The starting design is a 114-residue nanobody (VHH) that has no well-defined position on its target, a predicted SnoaL-like aldol condensation-catalyzing enzyme from Pseudomonadota. All structures and binding outcomes here are computed predictions of the interface, and none has been checked by experiment.

The target sequence, which may be a single domain of the enzyme: MVSARPSLASTSRGLTVHSSRTRFAGRLDSGVRCHTTHLGGHMLKAQLATTIAFVMCCSSVQAETTAKATCEPTAEGSRNLVVSFYTQALIDKQVRAAFDTYVSPDFVEHKPDVPNGSRSAVVDFLEGLVTELPGARWEILRTVAEKDLVFLHARFSPAPGAPPYAIADVFRVDNCAIVEHWDVVGPPRDGMPNKNSRF

The starting nanobody: QVQLQESGGGLVQAGGSLRLSCAASGSWRSRYDLGWYRQAPGKQREFVAISDEESEDSAGSVKGRFTISRDNAKNTVYLQMNSLEPEDTAVYYCNVFKGLRFYWGQGTQVTVSA

A model of the two together, with the target as the first chain:
């Protein structure tokens, strides 16, 4: 039964984090590949003073990093990065821009219903969600960070008047980019004997 | 993949009743949250009612008038709409919600005349 497996989760979190981190370290290194393909297609005059062309190409790539916040190499730095991502992507509903700024190209999603756990599938899913439900609201309630993990507790309402869902999100941050995500989503629960809310 | 098909919409006078049905197929499961939303012209889609295995809830504007129910043997969810008002005019969408992913039907029109 599934319950036998969770007995490890309360005390073995560090071990799981270790193996996950190794998987994604190389993806950020490839983020600066624009200098080769970018010059080939659009500049026609790739020899436009080699120095200027490279600077202009790098400037274009650097412009895409304008929203990449400084990231202290600490748990608090990771927490601030994740809060910035969550705010831009979900609260402000700028999903694609937030992924471009904060999320690794080799990002892995563990949510079971995301096809292949891919970055592009999450972006498509969230873009669709915020476009179809412009009245959806996310509210960050609590955050906790330890080492390279950030836990986030949120309230989600899919529409005005809708009872809220409780969300627990876990993010892993490596080299100032989000590289992994897990969640647990709890459906609305009304009429329960405990009158203390989940929020 | 879950597929949903709504039926039962139509034209009704104020004070009347309609019963909407939503047949689910594909990988639908009885533990999913089943719901009804609606969208009037020019408005955002808004919540109407939700059911899980243990509870039901509805929006304040329709509370007491609309009742959601489900028949897991038929993979069908229902919305019983009583005491209809012109403000209830909208396209009604059945949905399944699992893990922040919404699955929607094509919608059924409900029109309530004064």
């Amino acid at each position: 039964m599934v319950s036998a497996r969770p007995s490890l989760a309360s005390t073995s979190r560090g071990l799981t984090v270790h193996s996950s981190r190794t998987r994604f370290a190389g993806r950020l290194d490839s983020g600066v590949r624009c200098h080769t393909t970018h010059l080939g297609g659009h500049m026609l005059k790739a020899q436009l003073a080699t120095t200027i062309a490279f600077v202009m190409c790098c400037s274009s790539v650097q412009a895409e990093t304008t929203a990449k916040a400084t990231c202290e190499p600490t748990a608090e730095g990771s927490r601030n990065l994740v809060v910035s991502f969550y705010t831009q992507a979900l609260i402000d509903k700028q999903v694609r821009a937030a992924f471009d700024t904060y999320v690794s190209p080799d990002f892995v999603e563990h949510k079971p219903d995301v096809p292949n756990g891919s970055r592009s599938a999450v972006v498509d899913f969230l873009e669709g969600l915020v476009t179809e439900l412009p009245g959806a609201r996310w509210e960050i309630l609590r955050t906790v960070a330890e080492k390279d993990l950030v836990f986030l507790h949120a309230r989600f309402s899919p529409a005005p008047g809708a009872p809220p869902y409780a969300i627990a999100d876990v993010f892993r941050v490596d080299n100032c980019a989000i590289v992994e995500h897990w969640d647990v989503v709890g459906p609305p629960r009304d009429g329960m004997p405990n009158k203390n809310s989940r929020f | 993949q879950v597929q949903l098909q709504e039926s039962g919409g139509g034209l009704v006078q104020a004070g009347g009743s309609l019963r909407l049905s939503c047949a689910a197929s594909g990988s639908w499961r009885s533990r999913y949250d089943l719901g009804w939303y609606r969208q009037a012209p020019g408005k955002q889609r808004e919540f109407v009612a939700i059911s899980d295995e243990e509870s039901e809830d509805s929006a304040g504007s329709v509370k007491g008038r609309f009742t959601i129910s489900r028949d897991n043997a038929k993979n069908t969810v229902y919305l019983q709409m009583n005491s209809l008002e012109p403000e209830d005019t909208a396209v009604y969408y059945c949905n399944v919600f699992k893990g922040l992913r919404f699955y929607w039907g094509q919608g059924t029109q409900v029109t309530v005349s004064a």

Each mutant is made from the working design, the best one up to that point, and is compared with it. Residues are numbered sequentially along each chain, so nanobody positions do not follow an antibody numbering scheme.

The first mutant, F102Y in CDR3, underperforms the starting design in silico. The substitution adds a hydroxyl to an aromatic ring, but neither version settles into a reliable pose, so contacts cannot explain the difference. The binder keeps Phe102.

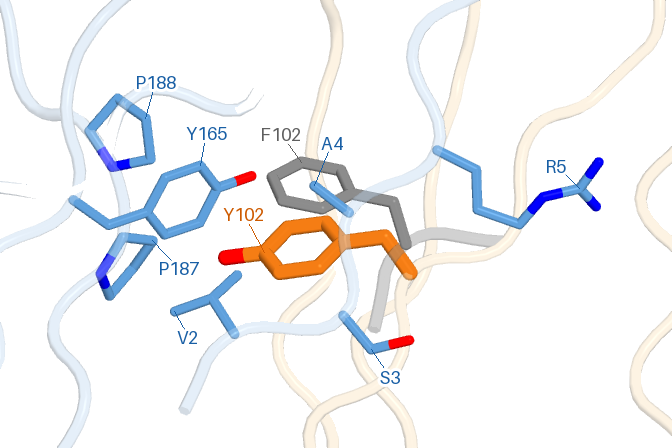
F102Y, with the old binder laid onto the new pose, the old side chain in gray, the new one in orange, and target residues including Tyr165, Pro187 and Pro188 in blue. The close-ups each come from a single predicted structure, whose polar contacts are dashed; the text counts only contacts that most of the models share.

With D52T in CDR2, predicted affinity rises. The nanobody now takes up a defined pose, although its Thr52 only grazes target Pro188. So light a contact hardly explains the gain; possibly it helps to remove a carboxylate from beside a nonpolar proline. This mutant becomes the working design.

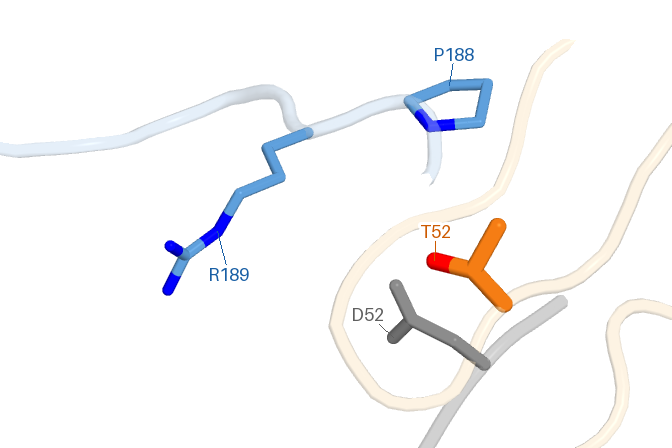
D52T beside target Pro188 and Arg189.

I50F/R101K, spanning CDR2 and CDR3, is computed to be unfavorable. In the working design, binder Ile50 rests on target Pro163 and binder Arg101 on target Phe125, whereas the mutant can no longer be placed reliably. The bulkier ring or the loss of the flat guanidinium could be responsible, and neither substitution is kept.

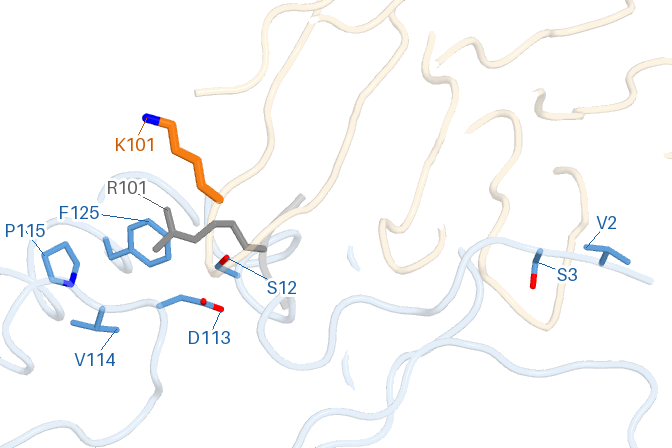
R101K, with target residues including Asp113, Pro115 and Phe125.

The CDR3 pair F102W/Y103W is predicted to be tolerated, with no clear gain. Binder Phe102 lies against target Leu129, Leu133 and Pro158, and tryptophan retains Leu133 and Pro158. Position 103 makes no lasting contact with either side chain. Elsewhere, binder Thr52 and Leu100 pick up packing on target Pro187 and Phe125, respectively. The changes appear to balance, and the working design stays as it is.

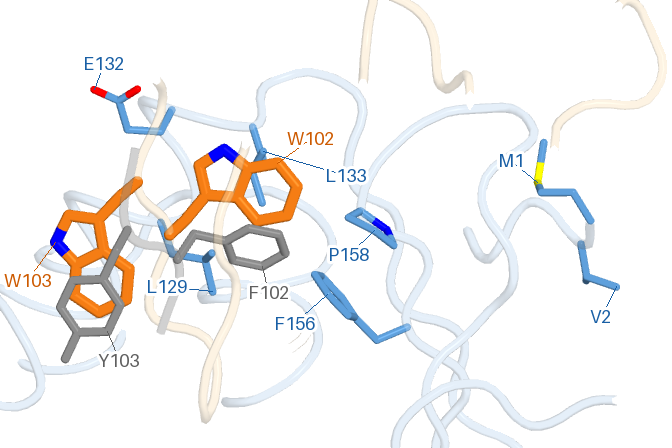
F102W/Y103W, with target residues including Leu129, Glu132, Leu133 and Pro158.

Under D33F/F102Y, the modelled interaction gets much weaker. Binder Asp33 in CDR1 hydrogen-bonds to target Tyr165, which a phenylalanine side chain cannot do, and Tyr102 would bring a hydroxyl to the nonpolar patch around target Leu133. The mutant has no dependable pose and is dropped. Both substitutions may contribute, given that F102Y alone also underperforms in the starting design.

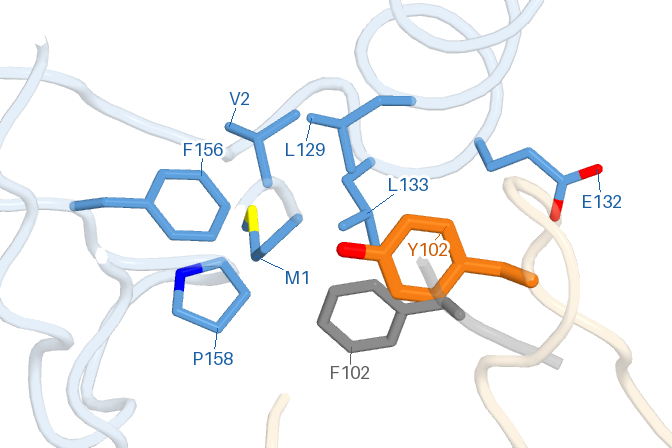
F102Y, with target residues including Leu129, Leu133, Phe156 and Pro158.

E54Y/D57S replaces two acidic residues in CDR2, and predicted affinity rises sharply. Binder Glu54 gives up a salt bridge with target Arg189, while the new tyrosine packs against both that arginine and Pro187. Binder Ser57 settles onto target Pro163, which the aspartate only brushes. The rest of the loop engages too: Thr52 packs against target Pro187 and Pro188, and Ser55 hydrogen-bonds to the backbone of target Asp190. This proline-rich surface seems to suit a ring and small neutral side chains better than carboxylates, though the credit cannot be divided. Both substitutions are carried forward.

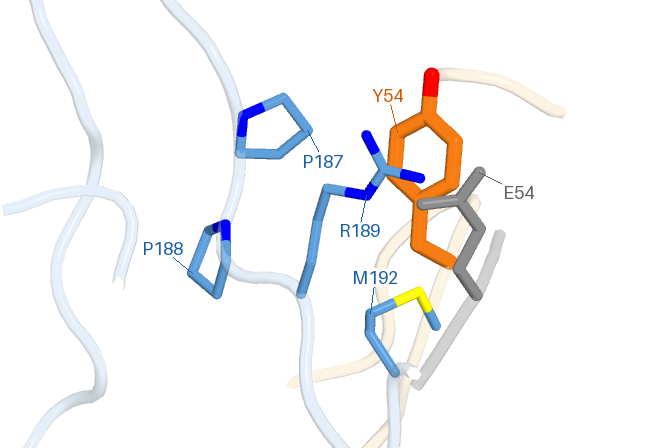
E54Y beside target Pro187, Pro188, Arg189 and Met192.

At the same positions, Y54N/S57T is predicted to be damaging. Binder Asn54 scarcely reaches target Arg189 and misses Pro187, while binder Thr57 only skims target Pro163 and Asp190. The pose shifts, and binder Thr52 loses its hydrogen bond to the backbone of target Pro188. New packing by binder Tyr37, Ile50 and Leu100 apparently does not make up for the looser CDR2, so Tyr54 and Ser57 stay.

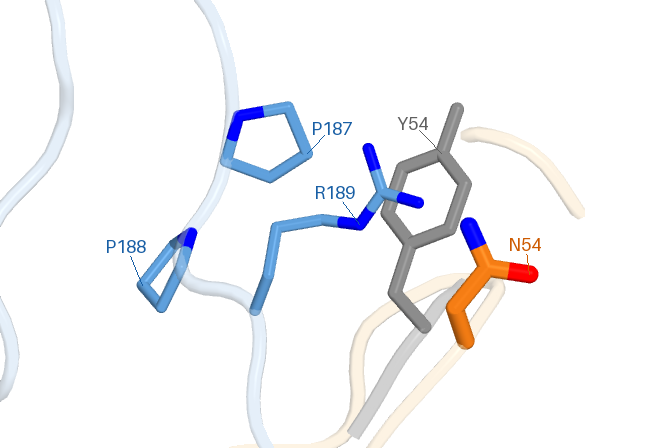
Y54N beside target Pro187, Pro188 and Arg189.

Predicted affinity falls steeply with I50F/Y54Q. Binder Phe50 keeps target Pro163 but trades Tyr165 for Pro188, and binder Gln54 makes no stable contact where the tyrosine covers target Pro187 and Arg189. Binder Thr52 loses both its packing and its hydrogen bond, and a new salt bridge from binder Arg45 to target Glu132 does not compensate. Phe50 may crowd Thr52 away from the target, adding to the cost of the missing ring at 54. The mutant is set aside.

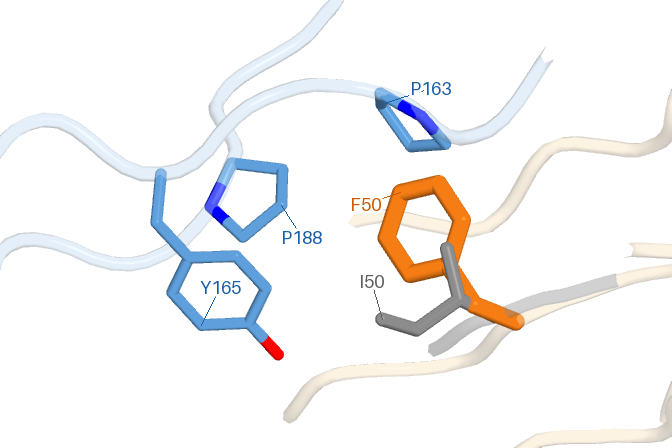
I50F among target Pro163, Tyr165 and Pro188.

R101A/F102V shrinks two neighboring CDR3 side chains and outperforms the working design in silico. Binder Ala101 still touches target Phe125, without the arginine's hydrogen bond to the backbone of target Asp113. Binder Val102 keeps target Leu133 but lets go of Leu129 and Pro158. Its neighbors take over: binder Phe97 gains target Leu133 and Pro158, and binder Leu100 gains target Leu129. The smaller residues probably let the loop as a whole seat better on this hydrophobic patch. Both join the working design.

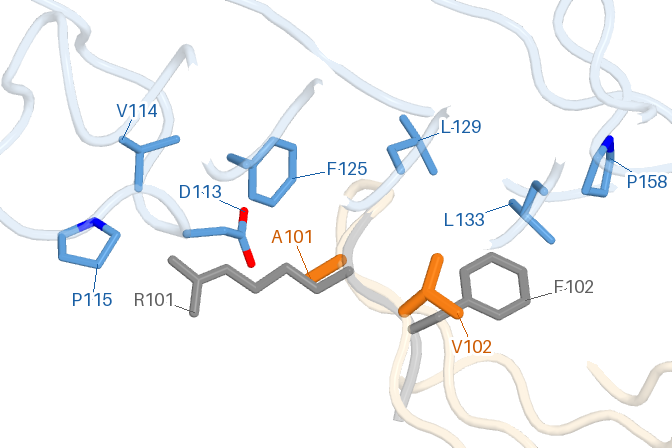
R101A/F102V, with target residues including Asp113, Phe125, Leu129, Leu133 and Pro158.

G99L/L100R, also in CDR3, is computed to be strongly unfavorable. Binder Gly99 makes a backbone hydrogen bond to target Lys111, and binder Leu100 nestles among target Phe125, Leu129, Phe156 and Val185. In the mutant the pose moves, and Leu99 loses that bond, only brushing target Arg5 and Asp113. Arg100 keeps target Val185 but otherwise lies against Ala4, Arg5 and Lys111, close to the lysine's positive charge. Lost hydrophobic packing and charge repulsion are likely causes, and the pair is discarded.

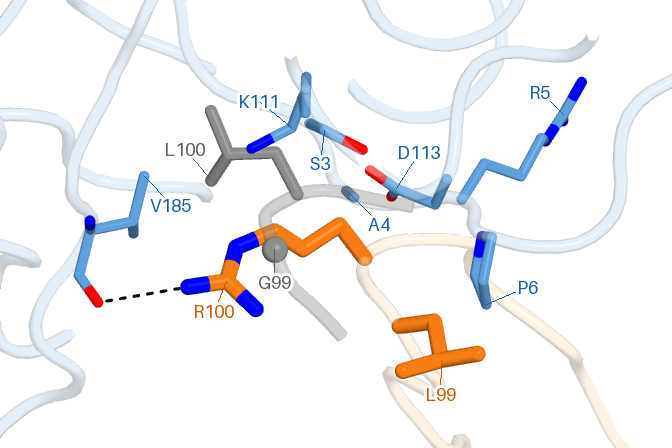
G99L/L100R, with target residues including Arg5, Lys111, Asp113 and Val185.

With D33Q/K98Y, the modelled interaction gets weaker. Binder Gln33 lies against target Tyr165 and Pro187 but lacks the aspartate's hydrogen bond to the tyrosine. Binder Tyr98 offers a glancing contact in place of the lysine's salt bridge with target Asp113. Binder Ser55 also loses its hydrogen bond to the backbone of target Pro188 and its packing on Arg189. Each substitution removes a polar interaction, so either could be at fault, and neither is retained.

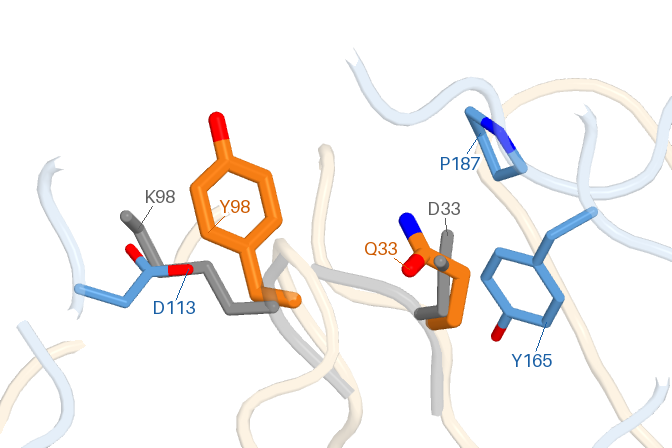
D33Q/K98Y with target Asp113, Tyr165 and Pro187.

The single substitution D33K is predicted to be severely damaging. The lysine reaches target Pro187 but neither bonds to nor packs against Tyr165. The effect spreads to CDR3, where binder Gly99 loses its bond to target Lys111 and binder Leu100 leaves target Leu129, though it gains a backbone hydrogen bond to Asp113. This mutant isolates position 33 and suggests that a short acceptor for the tyrosine hydroxyl fits far better than a long cation. Asp33 stays.

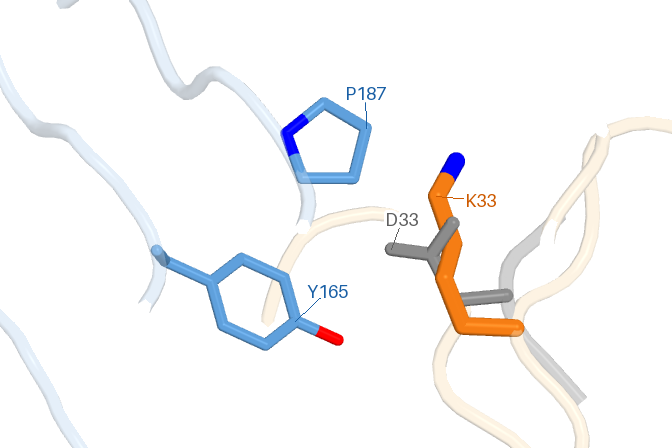
D33K beside target Tyr165 and Pro187.

S57A/L100E underperforms in silico by a wide margin. Binder Ala57 preserves the packing on target Pro163. Binder Glu100 keeps target Val185 and forms a salt bridge with Lys111, but it loses Phe125, Leu129 and Phe156 and sits near the like charges of Asp113 and Asp183. Binder Gln44 gains packing, while Ser55 loses its bond to target Pro188 and Phe97 leaves target Leu133. The contacts point mainly to position 100, where a salt bridge seems a poor exchange for hydrophobic burial. The working design is unchanged.

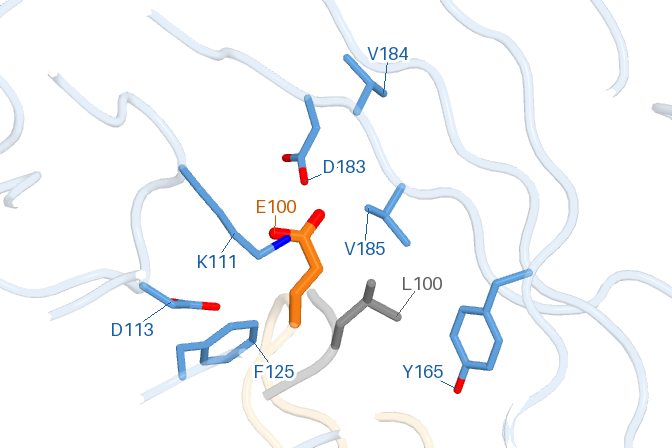
L100E, with target residues including Lys111, Asp113, Phe125, Asp183 and Val185.

Y54H/G99S leaves predicted affinity about level. Binder His54 holds on to target Arg189 but not Pro187, and binder Ser99 keeps the backbone hydrogen bond to target Lys111 while adding one from its side chain. Binder Leu100 gains target Ile167, and binder Phe97 loses target Pro158. Compared with the asparagine and glutamine mutants, this suggests that a flat ring against the arginine is the useful feature at 54. The pair is not adopted.

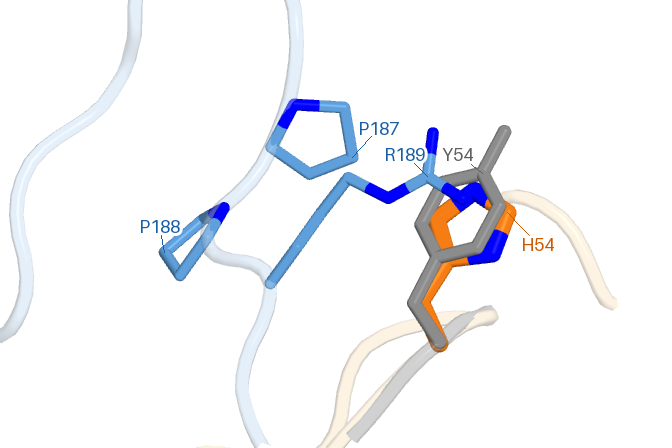
Y54H beside target Pro187, Pro188 and Arg189.

K98R is computed to be neutral. Lysine and arginine each form a salt bridge with target Asp113, so the positive charge seems to serve equally in either form. The working design keeps Lys98.

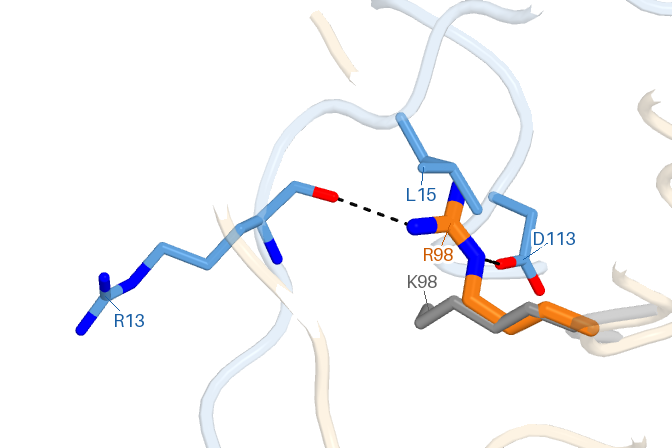
K98R, with the old binder laid onto the new pose, near target Arg13, Leu15 and Asp113.

For R29S/F97L, in CDR1 and CDR3, the modelled interaction gets stronger. Binder position 29 has no persistent contact before or after. Binder Phe97 touches target Leu133, Phe156, Pro158 and Tyr165, of which leucine keeps only Tyr165, and binder Ile50 gains packing on that same tyrosine. The contacts do not readily explain the gain, although a smaller side chain might ease the fit around this ring. Both substitutions are carried forward.

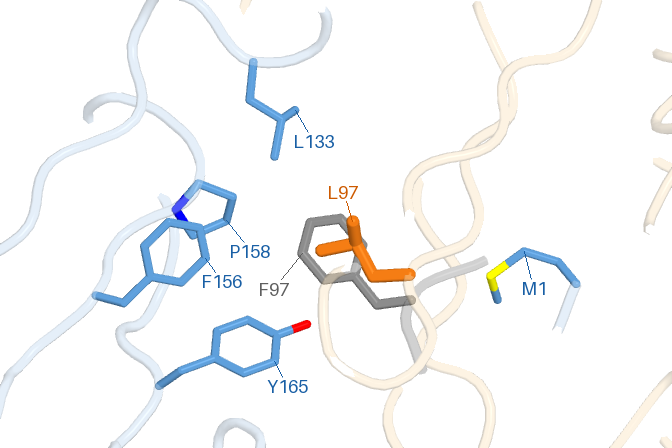
F97L, with target residues including Leu133, Phe156, Pro158 and Tyr165.

R31N/G99N performs about as well as the working design in silico. Binder position 31 makes no stable contact either way. Binder Asn99 keeps the backbone bond to target Lys111, adds side-chain hydrogen bonds to Lys111 and Asp113, and packs against the aspartate, while binder Trp104 loses target Leu133. The added bonds may do little more than replace bonds to water, and the mutant is not taken up.

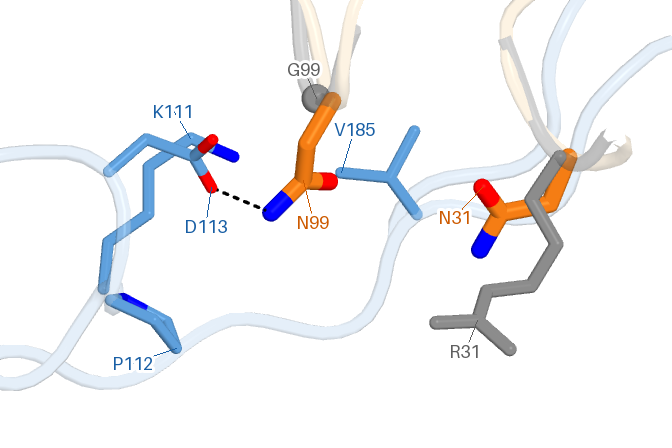
R31N/G99N with target Lys111, Pro112, Asp113 and Val185.

S55R/G99K adds positive charge to CDR2 and CDR3, and predicted affinity falls sharply. Binder Arg55 still packs against target Asp190 and bonds to its backbone, but loses the serine's hydrogen bond to target Pro188 and its packing on Arg189. Binder Lys99 keeps the backbone bond to target Lys111 and touches Asp113. The pose shifts, and binder Ile50 comes off target Tyr165. Long cations may fit poorly beside the target's own Arg189 and Lys111, though the two effects cannot be separated. Neither is kept.

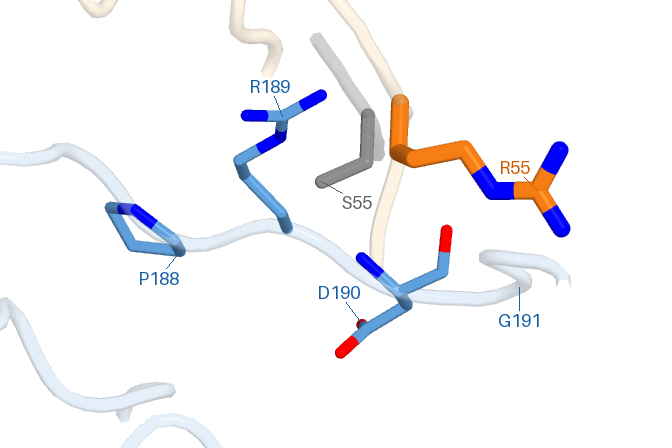
S55R beside target Pro188, Arg189, Asp190 and Gly191.

The best design overall is the working design reached with R29S/F97L, which differs from the start by R29S/D52T/E54Y/D57S/F97L/R101A/F102V. It far outperforms the starting design in silico, and its interface is predicted with confidence.

Its sequence: QVQLQESGGGLVQAGGSLRLSCAASGSWSSRYDLGWYRQAPGKQREFVAISTEYSESSAGSVKGRFTISRDNAKNTVYLQMNSLEPEDTAVYYCNVLKGLAVYWGQGTQVTVSA

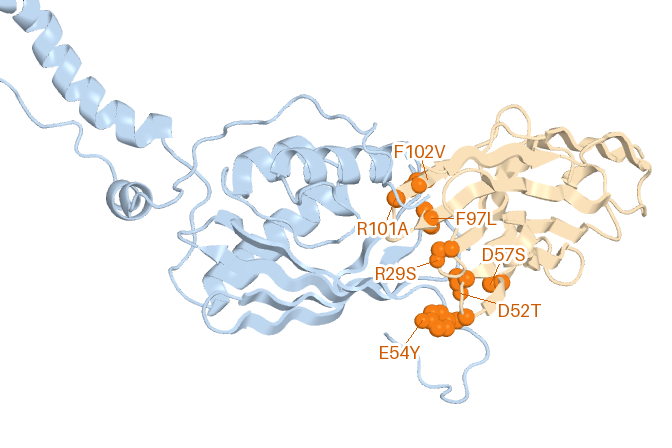
The whole final complex, with the target in pale blue, the binder in pale orange and the side chains that differ from the start as orange spheres.

Against this target, the predictions favor a binder that covers a hydrophobic patch with CDR3 and follows the proline-rich loops with CDR2. Binder Leu100 is central, contacting target Phe125, Leu129, Phe156, Tyr165 and Val185. Compact nonpolar neighbors suit it, with Ala101 on target Phe125 and Val102 on target Leu129, Glu132 and Leu133. Target Tyr165 is best met by binder Asp33 as a hydrogen-bond partner, flanked by aliphatic Ile50 and Leu97. The framework contributes as well: Phe47 lies along target Gly161 to Pro163, and Trp104 bonds to target Glu132 and rests on Leu133.

In CDR2, the models prefer small neutral residues at 52, 55 and 57, with Thr52 and Ser55 bonding to the target backbone, and a ring at 54, tyrosine or histidine, against target Arg189. In CDR3, position 98 accepts lysine or arginine, and position 99 accepts glycine, serine or asparagine, each keeping the backbone bond to target Lys111.

The predictions argue most directly against lysine at binder position 33. From mutants with paired substitutions, they also disfavor phenylalanine or glutamine there, a charge of either sign at 100, phenylalanine at 50, an amide at 54, arginine at 55, and leucine or lysine at 99. New salt bridges bring no predicted benefit where they come at the expense of the packing made by Leu100 or CDR2.